Student: The target is a DUF3802 family protein: MTPAKISDACTEFLSLIEVLDDAYWEASTIPNKDTIYDVLSVFQQEAAELNKLSIQDHHYPYEMITEGIRQVSPKLHRLQASVSQVVERTQTQVRLRQLLKNVMLIIEQQANRWSSHE

The starting antibody Fv, numbered sequentially along each chain, is: VH: QVQLQQSGPRLVRPSQTLSLTCAISGDSVSNFNVWWSWIRQSPSRGLEWLGRTLVAGGSINDYAVSVKSRITVNPDTSRNQFTLQLNSVTPEDTALYYCARVPSIGITGIGRYFEYWGQGTLVTVSS VL: QSALTQPASVSGSPGQSITISCTGTSSDFGLRTPANWYQQHPDKAPKVLLYETSKRASGVSSRFSGSKSGNTASLTISGLQAEDQADYHCSSKSVDVPGVFGGGTKLTVL

The two are predicted to dock like this:
Amino acid sequence: MTPAKISDACTEFLSLIEVLDDAYWEASTIPNKDTIYDVLSVFQQEAAELNKLSIQDHHYPYEMITEGIRQVSPKLHRLQASVSQVVERTQTQVRLRQLLKNVMLIIEQQANRWSSHE
Amino acid sequence: QVQLQQSGPRLVRPSQTLSLTCAISGDSVSNFNVWWSWIRQSPSRGLEWLGRTLVAGGSINDYAVSVKSRITVNPDTSRNQFTLQLNSVTPEDTALYYCARVPSIGITGIGRYFEYWGQGTLVTVSS
Amino acid sequence: QSALTQPASVSGSPGQSITISCTGTSSDFGLRTPANWYQQHPDKAPKVLLYETSKRASGVSSRFSGSKSGNTASLTISGLQAEDQADYHCSSKSVDVPGVFGGGTKLTVL
């Protein structure tokens, strides 16, 4: 299994941010908007840190930078389980499910490192 | 100040490839927080988004369904520009073509509007 | 692909206020998705007037204001001036495409 590169993380995180923003604006209730934003804000903070890296370093392995991203996995699982309830539009649901799978692979690769040493 | 300067041929024959260039000043095509987009305008279809690119190590590209099989948008970091290629053109591709800068919501949360536009290039597709 | 609906034309006299509507379906527009507005003078590229429904772009007069209710966004121009004569385009982001535009509204200042 090849470790995710910084370029892979940038691609998937920025794509996830775009779809979560779609879901946020589409949501019809404040609780649903809050659920979406709780995940969206974590990835915006991580993307801001990734933006500080040189483009030449993007071939190195990705490592979590912010505290929020290190703690995001339960929020991702909760959102994945509730996509149909939280996300209004079917096309947004389809896009979000795929991006959540892609991002969770990257995040859980990091979490597996932690759990194997804990 | 960000400015977008377009160049490219104004006449293209049917079945050939339309190629346009958008040169950027006051920003970088590699700006992680910006989508670089192409839009066209015609009397019959109005303003129509065609595609976009964002540089994040590699590029992230999105294309409109109507042109997805024929379009490529490429960033060029060495010249600080990006290009549009539209293959197999027909007279229905005759339009005024614009490039545009679109802030990504990735860092600031502010975006999703065509902030700066190039001057436009009228491309006629005819024999 | 669905388009946002704008009136083809509106007119007003100098000093009046006018409003241009932009209506979409819930698939394109109606679920609180923000609207953007662009001004285009003849033979010029569009320029952004409003983003996020009501926020003015840099250098845009406070005479331009925006709102959105349900599936309809509105651009209001108060104190109409001759230089406001232009085409006005609304847009929003569809979940399927980054930009969906209305058909445009030609404003004539009488």
């Amino acid at each position: 299994m090849t470790p995710a590169k910084i370029s892979d993380a940038c691609t998937e995180f920025l794509s996830l941010i775009e779809v979560l923003d779609d879901a946020y604006w589409e949501a019809s209730t404040i609780p649903n908007k809050d659920t979406i934003y709780d995940v969206l804000s974590v990835f915006q903070q991580e993307a801001a840190e990734l933006n500080k890296l040189s483009i030449q370093d993007h071939h190195y392995p990705y490592e979590m930078i912010t505290e929020g991203i290190r703690q995001v996995s339960p929020k991702l699982h909760r959102l994945q389980a509730s996509v149909s309830q939280v996300v209004e539009r079917t096309q947004t649901q389809v896009r979000l499910r795929q991006l959540l799978k892609n991002v969770m692979l990257i995040i859980e690769q990091q979490a597996n490192r932690w759990s194997s040493h804990e | 100040q960000v400015q977008l300067q377009q160049s490219g041929p104004r006449l293209v024959r049917p079945s050939q490839t339309l190629s346009l260039t958008c040169a950027i000043s006051g920003d970088s095509v590699s700006n992680f927080n910006v989508w670089w987009s192409w839009i066209r305008q015609s009397p019959s279809r109005g303003l129509e988004w065609l595609g976009r690119t964002l540089v994040a190590g590699g590029s992230i590209n999105d294309y409109a369904v109507s042109v997805k099989s024929r379009i490529t948008v490429n960033p060029d970091t060495s010249r600080n520009q990006f290009t549009l290629q539209l293959n197999s053109v027909t007279p229905e591709d005759t339009a005024l073509y614009y490039c545009a800068r679109v802030p990504s919501i990735g860092i600031t949360g502010i975006g999703r509007y065509f902030e700066y536009w190039g001057q436009g290039t009228l491309v006629t597709v005819s024999s | 692909q669905s388009a946002l609906t704008q009136p083809a034309s509106v007119s007003g006299s100098p000093g009046q206020s006018i409003t241009i509507s932009c209506t979409g379906t819930s698939s394109d527009f109606g679920l609180r998705t923000p609207a953007n507005w662009y001004q285009q003078h003849p033979d010029k590229a569009p320029k952004v007037l409003l983003y996020e429904t009501s926020k003015r772009a840099s250098g845009v007069s406070s005479r331009f204001s925006g709102s959105k209710s349900g599936n309809t966004a509105s651009l209001t121009i108060s104190g109409l001036q001759a230089e406001d004569q232009a085409d006005y385009h609304c847009s929003s982001k569809s979940v399927d495409v980054p930009g969906v535009f209305g058909g445009g509204t030609k404003l004539t200042v009488l």

Tutor: All structures and outcomes here are computed predictions, untested by experiment.

Student: Would the binder bind better or worse after heavy-chain H:S104L and light-chain L:S94Q? The serines only graze the target's Glu18 and Arg89, respectively.

Tutor: Better, by prediction, so this candidate becomes the template for further mutations. H:Leu104 rests against target Leu14, while L:Gln94 has no lasting contact. The added hydrophobic contact plausibly helps, though the two effects cannot be separated.

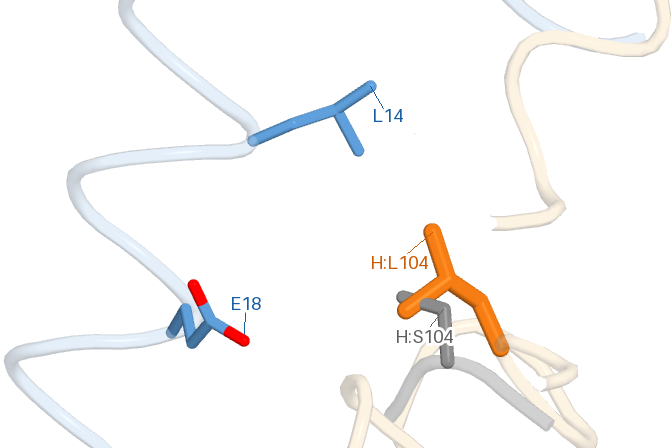
H:S104L beside target Leu14 and Glu18, with the old side chain gray, the new one orange and target residues blue. Each close-up shows one of several predicted models, with close polar atoms joined by dashes; a bond that most other predictions lack is treated as absent in the text.

Student: Tell me whether H:L54V with H:R112L affects binding. H:Leu54 touches target Leu14, and H:Arg112 forms salt bridges with target Asp21 and Asp22.

Tutor: It seems to: predicted binding weakens. H:Val54 still reaches Leu14, but H:Leu112 merely lies against target Glu18. Removing a positive charge from this acidic patch is the likely cost.

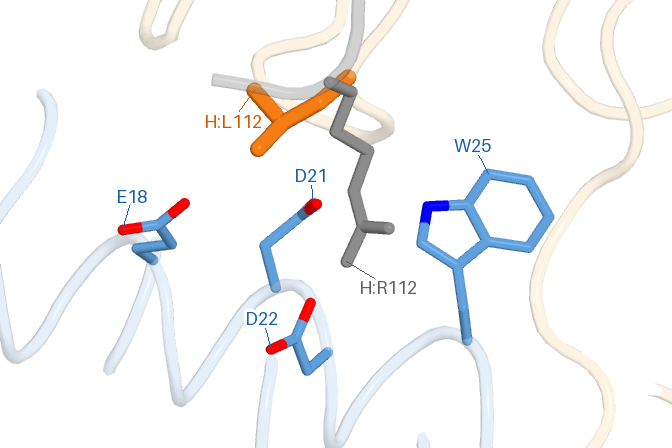
H:R112L with target Glu18, Asp21, Asp22 and Trp25.

Student: I'm curious whether H:G57A with L:V95L holds the target more firmly than the template does. H:Gly57 brushes target Ser7, and L:Val95 leans on target Arg95.

Tutor: Yes, far more firmly in the model, and both are carried forward. H:Ala57 meets target Cys10 and His58, with backbone hydrogen bonds to target Asn51 and His58. L:Leu95 touches target Gln91 as well as Arg95. Alanine may steady the loop while adding a little surface.

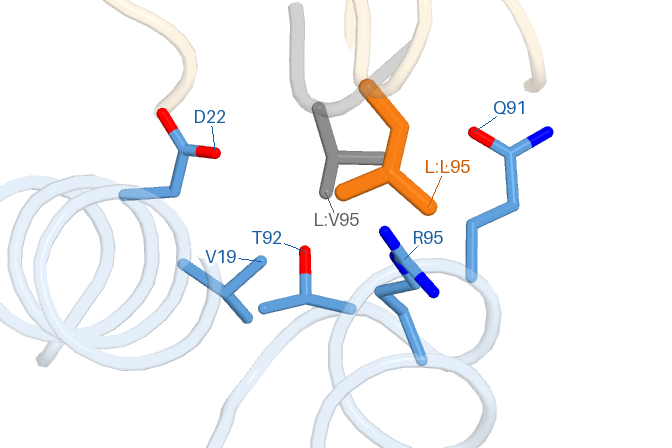
L:V95L with target Asp22, Gln91, Thr92 and Arg95.

Student: Does H:L54I with H:L104I reduce affinity? In this template, H:Leu54 contacts target Leu14 and H:Leu104 contacts target Glu18.

Tutor: Yes, predicted affinity decreases. Both isoleucines touch Leu14, but the binder shifts, losing the packing of H:Trp35 against Glu18 and of H:Ala57 against target Cys10. Branching nearer the backbone may fit less well.

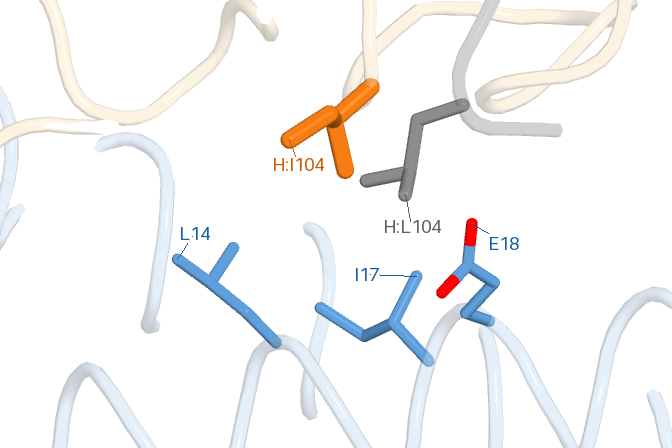
H:L104I with target Leu14, Ile17 and Glu18.

Student: Would binding be better or worse after H:F32L and H:I107F? H:Phe32 covers target Ala47, Ala48 and Asn51. H:Ile107 nestles against target Tyr24, Tyr37 and Leu40, with a backbone hydrogen bond to Asp21.

Tutor: Much worse, the prediction suggests. H:Leu32 keeps only Asn51, and H:Phe107 finds no stable partner. Lost packing at both sites probably contributes.

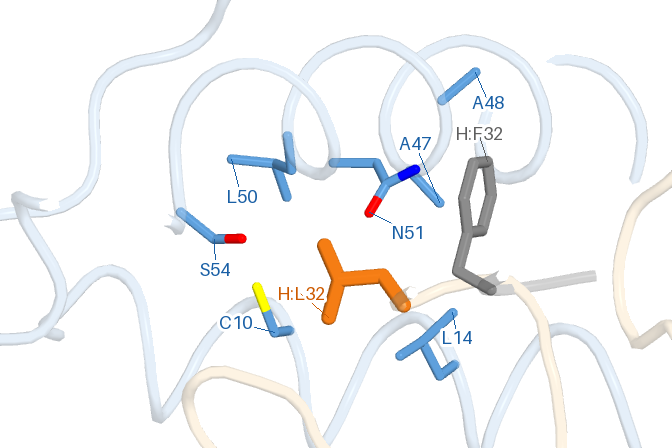
H:F32L with target Ala47, Ala48 and Asn51.

Student: Tell me whether H:I107F affects binding when paired with H:I60L instead. H:Ile60 sits against target Thr11, and H:Ile107 against that same tyrosine patch.

Tutor: It seems to: modelled binding weakens sharply. H:Leu60 only skims the target, while H:Phe107 reaches target Tyr24 and Tyr37 but loses Leu40 and the Asp21 bond. The ring may seat the loop poorly, though H:I60L could share the blame.

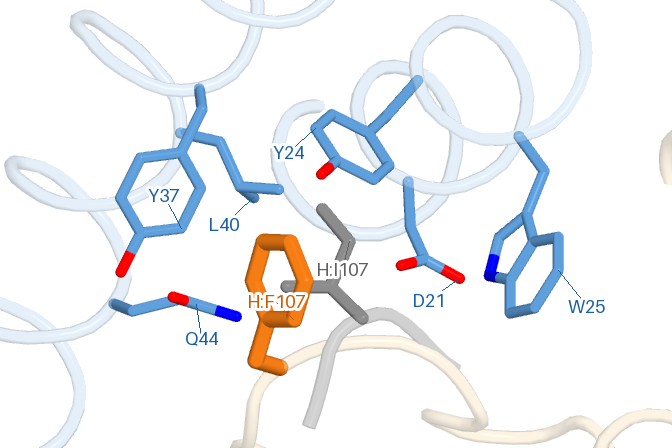
H:I107F with target Asp21, Tyr24, Tyr37 and Leu40.

Student: I wonder whether H:L104Y with L:S27R gives a firmer hold. H:Leu104 lies against target Glu18, and L:Ser27 has a backbone hydrogen bond to target Arg89.

Tutor: No, a far weaker one is predicted. L:Arg27 preserves that bond. H:Tyr104 contacts target Ile17, which H:Ile105 loses, and H:Trp35 gives up its hydrogen bond and packing with Glu18. The bulky tyrosine may crowd its neighbours.

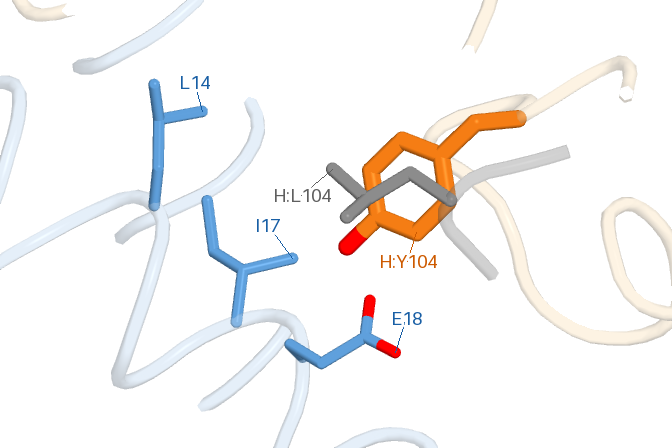
H:L104Y with target Leu14, Ile17 and Glu18.

Student: Does H:I107L with L:F29Y reduce affinity? H:Ile107 occupies the target's tyrosine patch, whereas L:Phe29 has no consistent target contact.

Tutor: Yes, computed affinity drops greatly. H:Leu107 loses the patch, L:Tyr29 scarcely reaches target Arg89, and the binder changes position. Since leucine is similarly hydrophobic, isoleucine's shape may be what matters.

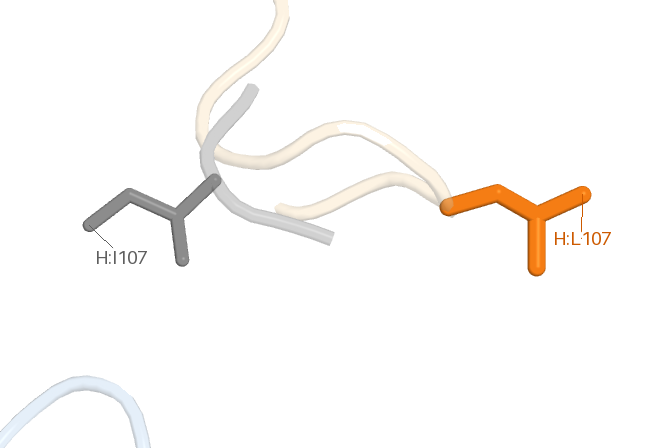
H:I107L, with the old binder overlaid on the new pose and no target residue near enough to draw.

Student: Would binding be better or worse after H:V29I and the reversion L:L95V? H:Val29 makes no steady target contact, and L:Leu95 touches target Gln91 and Arg95.

Tutor: Better, by prediction, and this becomes the template. L:Val95 keeps those contacts and adds target Thr92 and a backbone hydrogen bond to Gln91. L:Asp28 and L:Lys93 gain backbone bonds to target Arg89. H:Ile29 still has no steady contact, so any effect is presumably indirect. Valine may fit more snugly, which hints that H:G57A drove the earlier gain.

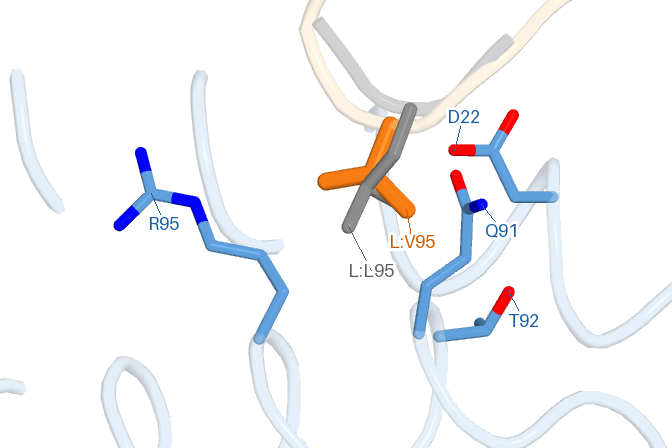
L:L95V with target Asp22, Gln91, Thr92 and Arg95.

Student: Tell me whether H:R112Y with L:T33R affects binding. H:Arg112 pairs with target Asp21 and Asp22, while L:Thr33 grazes target Arg89.

Tutor: It seems to: predicted binding weakens greatly. L:Arg33 takes over the salt bridges and touches target Trp25, and H:Tyr112 meets target Glu18. However, the binder shifts and H:Trp35 loses Glu18. Supplying the charge from another loop apparently fails to preserve the surrounding fit.

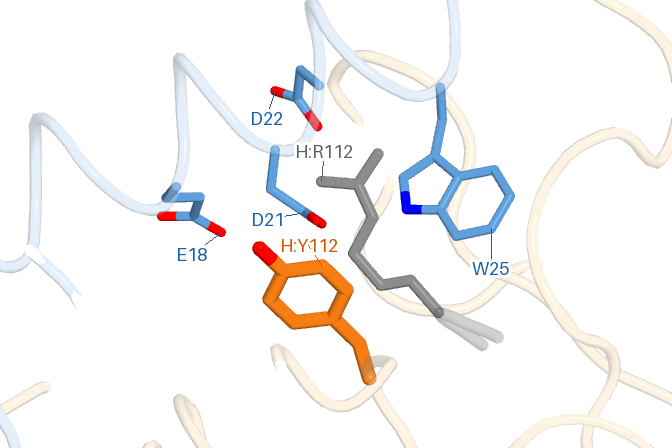
H:R112Y with target Glu18, Asp21, Asp22 and Trp25.

Student: I'm curious whether the reversions H:A57G and L:Q94S tighten the hold. H:Ala57 touches target Cys10 and has a backbone bond to Asn51; L:Gln94 brushes target Arg89 and Gln91.

Tutor: No, the modelled hold is far looser. H:Gly57 has just a backbone bond to target His58, L:Ser94 has no stable contact, and the pose moves. This fits the idea that alanine positions the loop, although the glutamine may also matter.

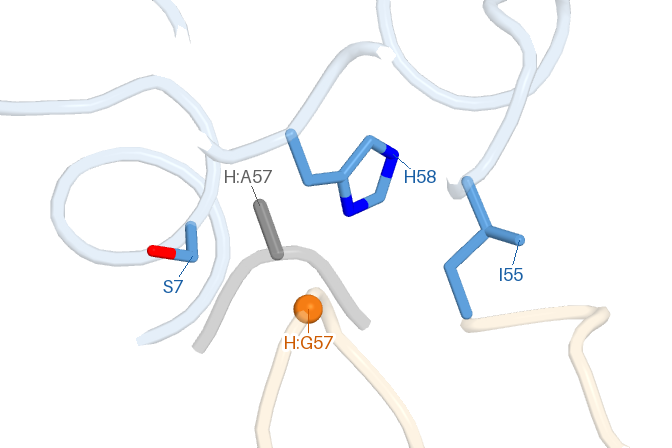
H:A57G with target Ser7, Ile55 and His58, the old binder overlaid on the new pose.

Student: Does H:L104S with L:Q94N reduce affinity? H:Leu104 rests on target Glu18, and L:Gln94 only skims the target.

Tutor: Yes, predicted affinity falls steeply. H:Ser104 has no lasting contact, and L:Asn94 just grazes target Asp22 and Gln91. H:Ile105, H:Gly106 and H:Ile107 all lose contacts with target Asp21, suggesting that leucine supports this stretch of CDR-H3.

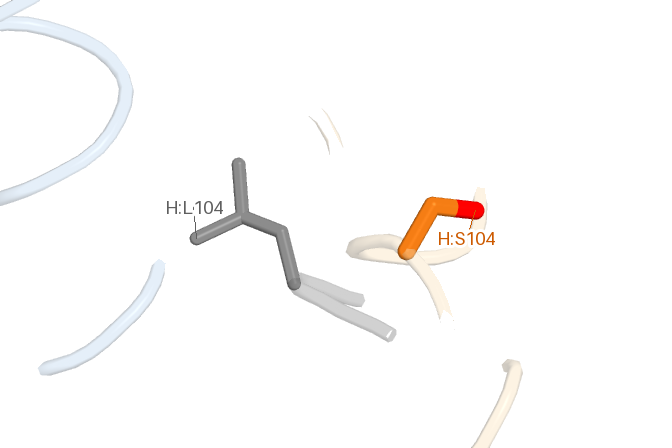
H:L104S, with the old binder overlaid on the new pose and no target residue near enough to draw.

Student: Would binding be better or worse after H:G58T and L:F29I? H:Gly58 lightly touches target Ser7, Cys10, Thr11 and Leu14, and L:Phe29 brushes target Arg89.

Tutor: Worse, according to the model. H:Thr58 presses against Ser7, L:Ile29 has no steady partner, and neighbouring L:Asp28 loses its backbone bond to Arg89. Other contacts are gained, so the cause is unclear.

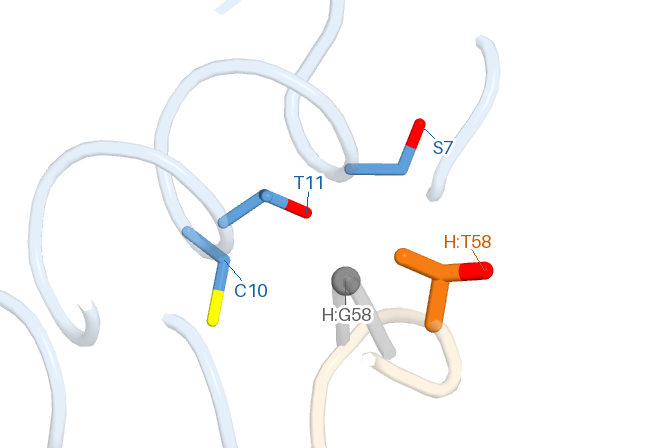
H:G58T with target Ser7, Cys10 and Thr11.

Student: Tell me whether H:A56L with H:I107Y affects binding. H:Ala56 grazes target Cys10, Leu14 and Asn51. H:Ile107 contacts target Tyr24 and Tyr37 and has its backbone bond to Asp21.

Tutor: It seems to: computed binding weakens. H:Leu56 meets target Cys10, Ala47 and Asn51. H:Tyr107 keeps isoleucine's contacts and adds target Trp25, Leu40 and a hydrogen bond to Gln44. Yet H:Ala57 loses Cys10 and Asn51, and H:Trp35 loses its packing against target Glu18. The larger residues may displace more valuable contacts than they add.

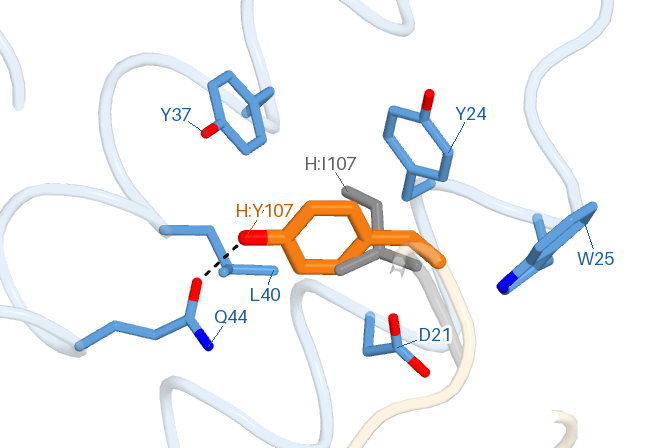
H:I107Y with target Tyr24, Trp25, Tyr37, Leu40 and Gln44.

Student: I wonder whether H:G106R with L:S27N holds the target more firmly. H:Gly106 has a backbone bond to target Asp21, as L:Ser27 does to target Arg89 and Gln91.

Tutor: No, about as firmly by prediction, so the template stays. H:Arg106 keeps its bond, adds a salt bridge to Asp21 and touches target Trp25, while L:Asn27 retains only Arg89. H:Ile107 loses its Asp21 bond and the tyrosines, so gains and losses may cancel.

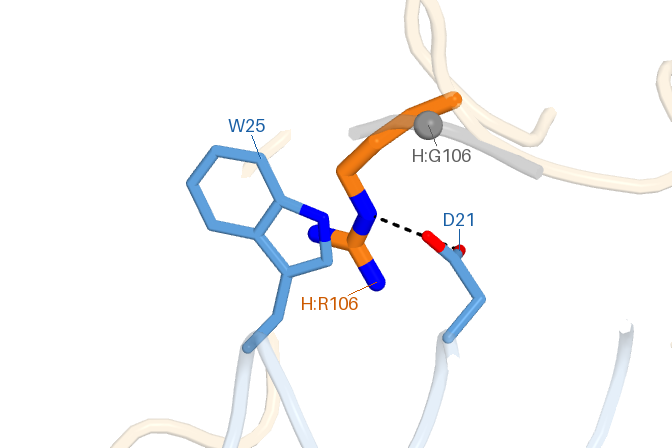
H:G106R with target Asp21 and Trp25.

Student: Which candidate is best overall?

Tutor: The one carrying H:V29I, H:G57A, H:S104L and L:S94Q, with L:Val95 restored. It is predicted to bind far better than the start, with a confidently modelled interface: VH: QVQLQQSGPRLVRPSQTLSLTCAISGDSISNFNVWWSWIRQSPSRGLEWLGRTLVAAGSINDYAVSVKSRITVNPDTSRNQFTLQLNSVTPEDTALYYCARVPLIGITGIGRYFEYWGQGTLVTVSS VL: QSALTQPASVSGSPGQSITISCTGTSSDFGLRTPANWYQQHPDKAPKVLLYETSKRASGVSSRFSGSKSGNTASLTISGLQAEDQADYHCSSKQVDVPGVFGGGTKLTVL

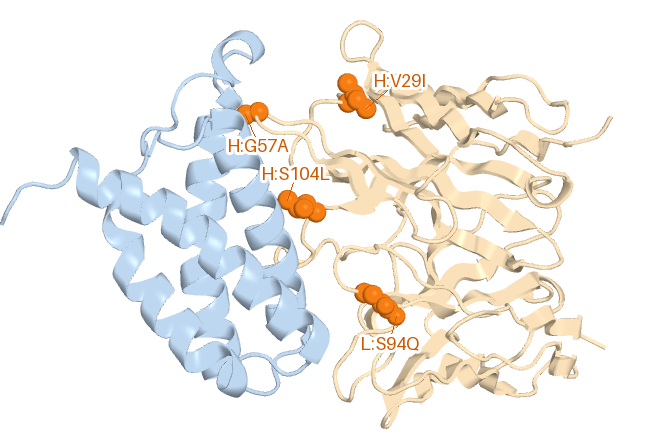
The final complex, with the target pale blue, the binder pale orange and side chains that differ from the start as orange spheres.

Student: What does this target want from a binder?

Tutor: The predictions favor positive charges and hydrogen-bond donors facing its acidic helix: H:Arg112 at target Asp21 and Asp22, L:Lys93 at Glu18 and Asp22, and H:Arg52 and H:Trp35 at Glu18.

Around these, they favor closely fitted hydrophobic residues: H:Leu104 and H:Ile105 along that helix, H:Ile107 against target Tyr24 and Tyr37, aromatic H:Phe32 over target Ala48 and Asn51, and small H:Ala57 by target Cys10. Compact L:Val95 suits target Gln91, Thr92 and Arg95, beside the light chain's backbone bonds to target Arg89.

Because the mutations come in pairs, individual preferences remain inferences. Still, the predictions argue against removing the charge of H:Arg112, returning H:Ala57 to glycine, or replacing H:Leu104 or H:Ile107, even with their isomers. They also discourage extra bulk that wins new contacts at the expense of existing ones.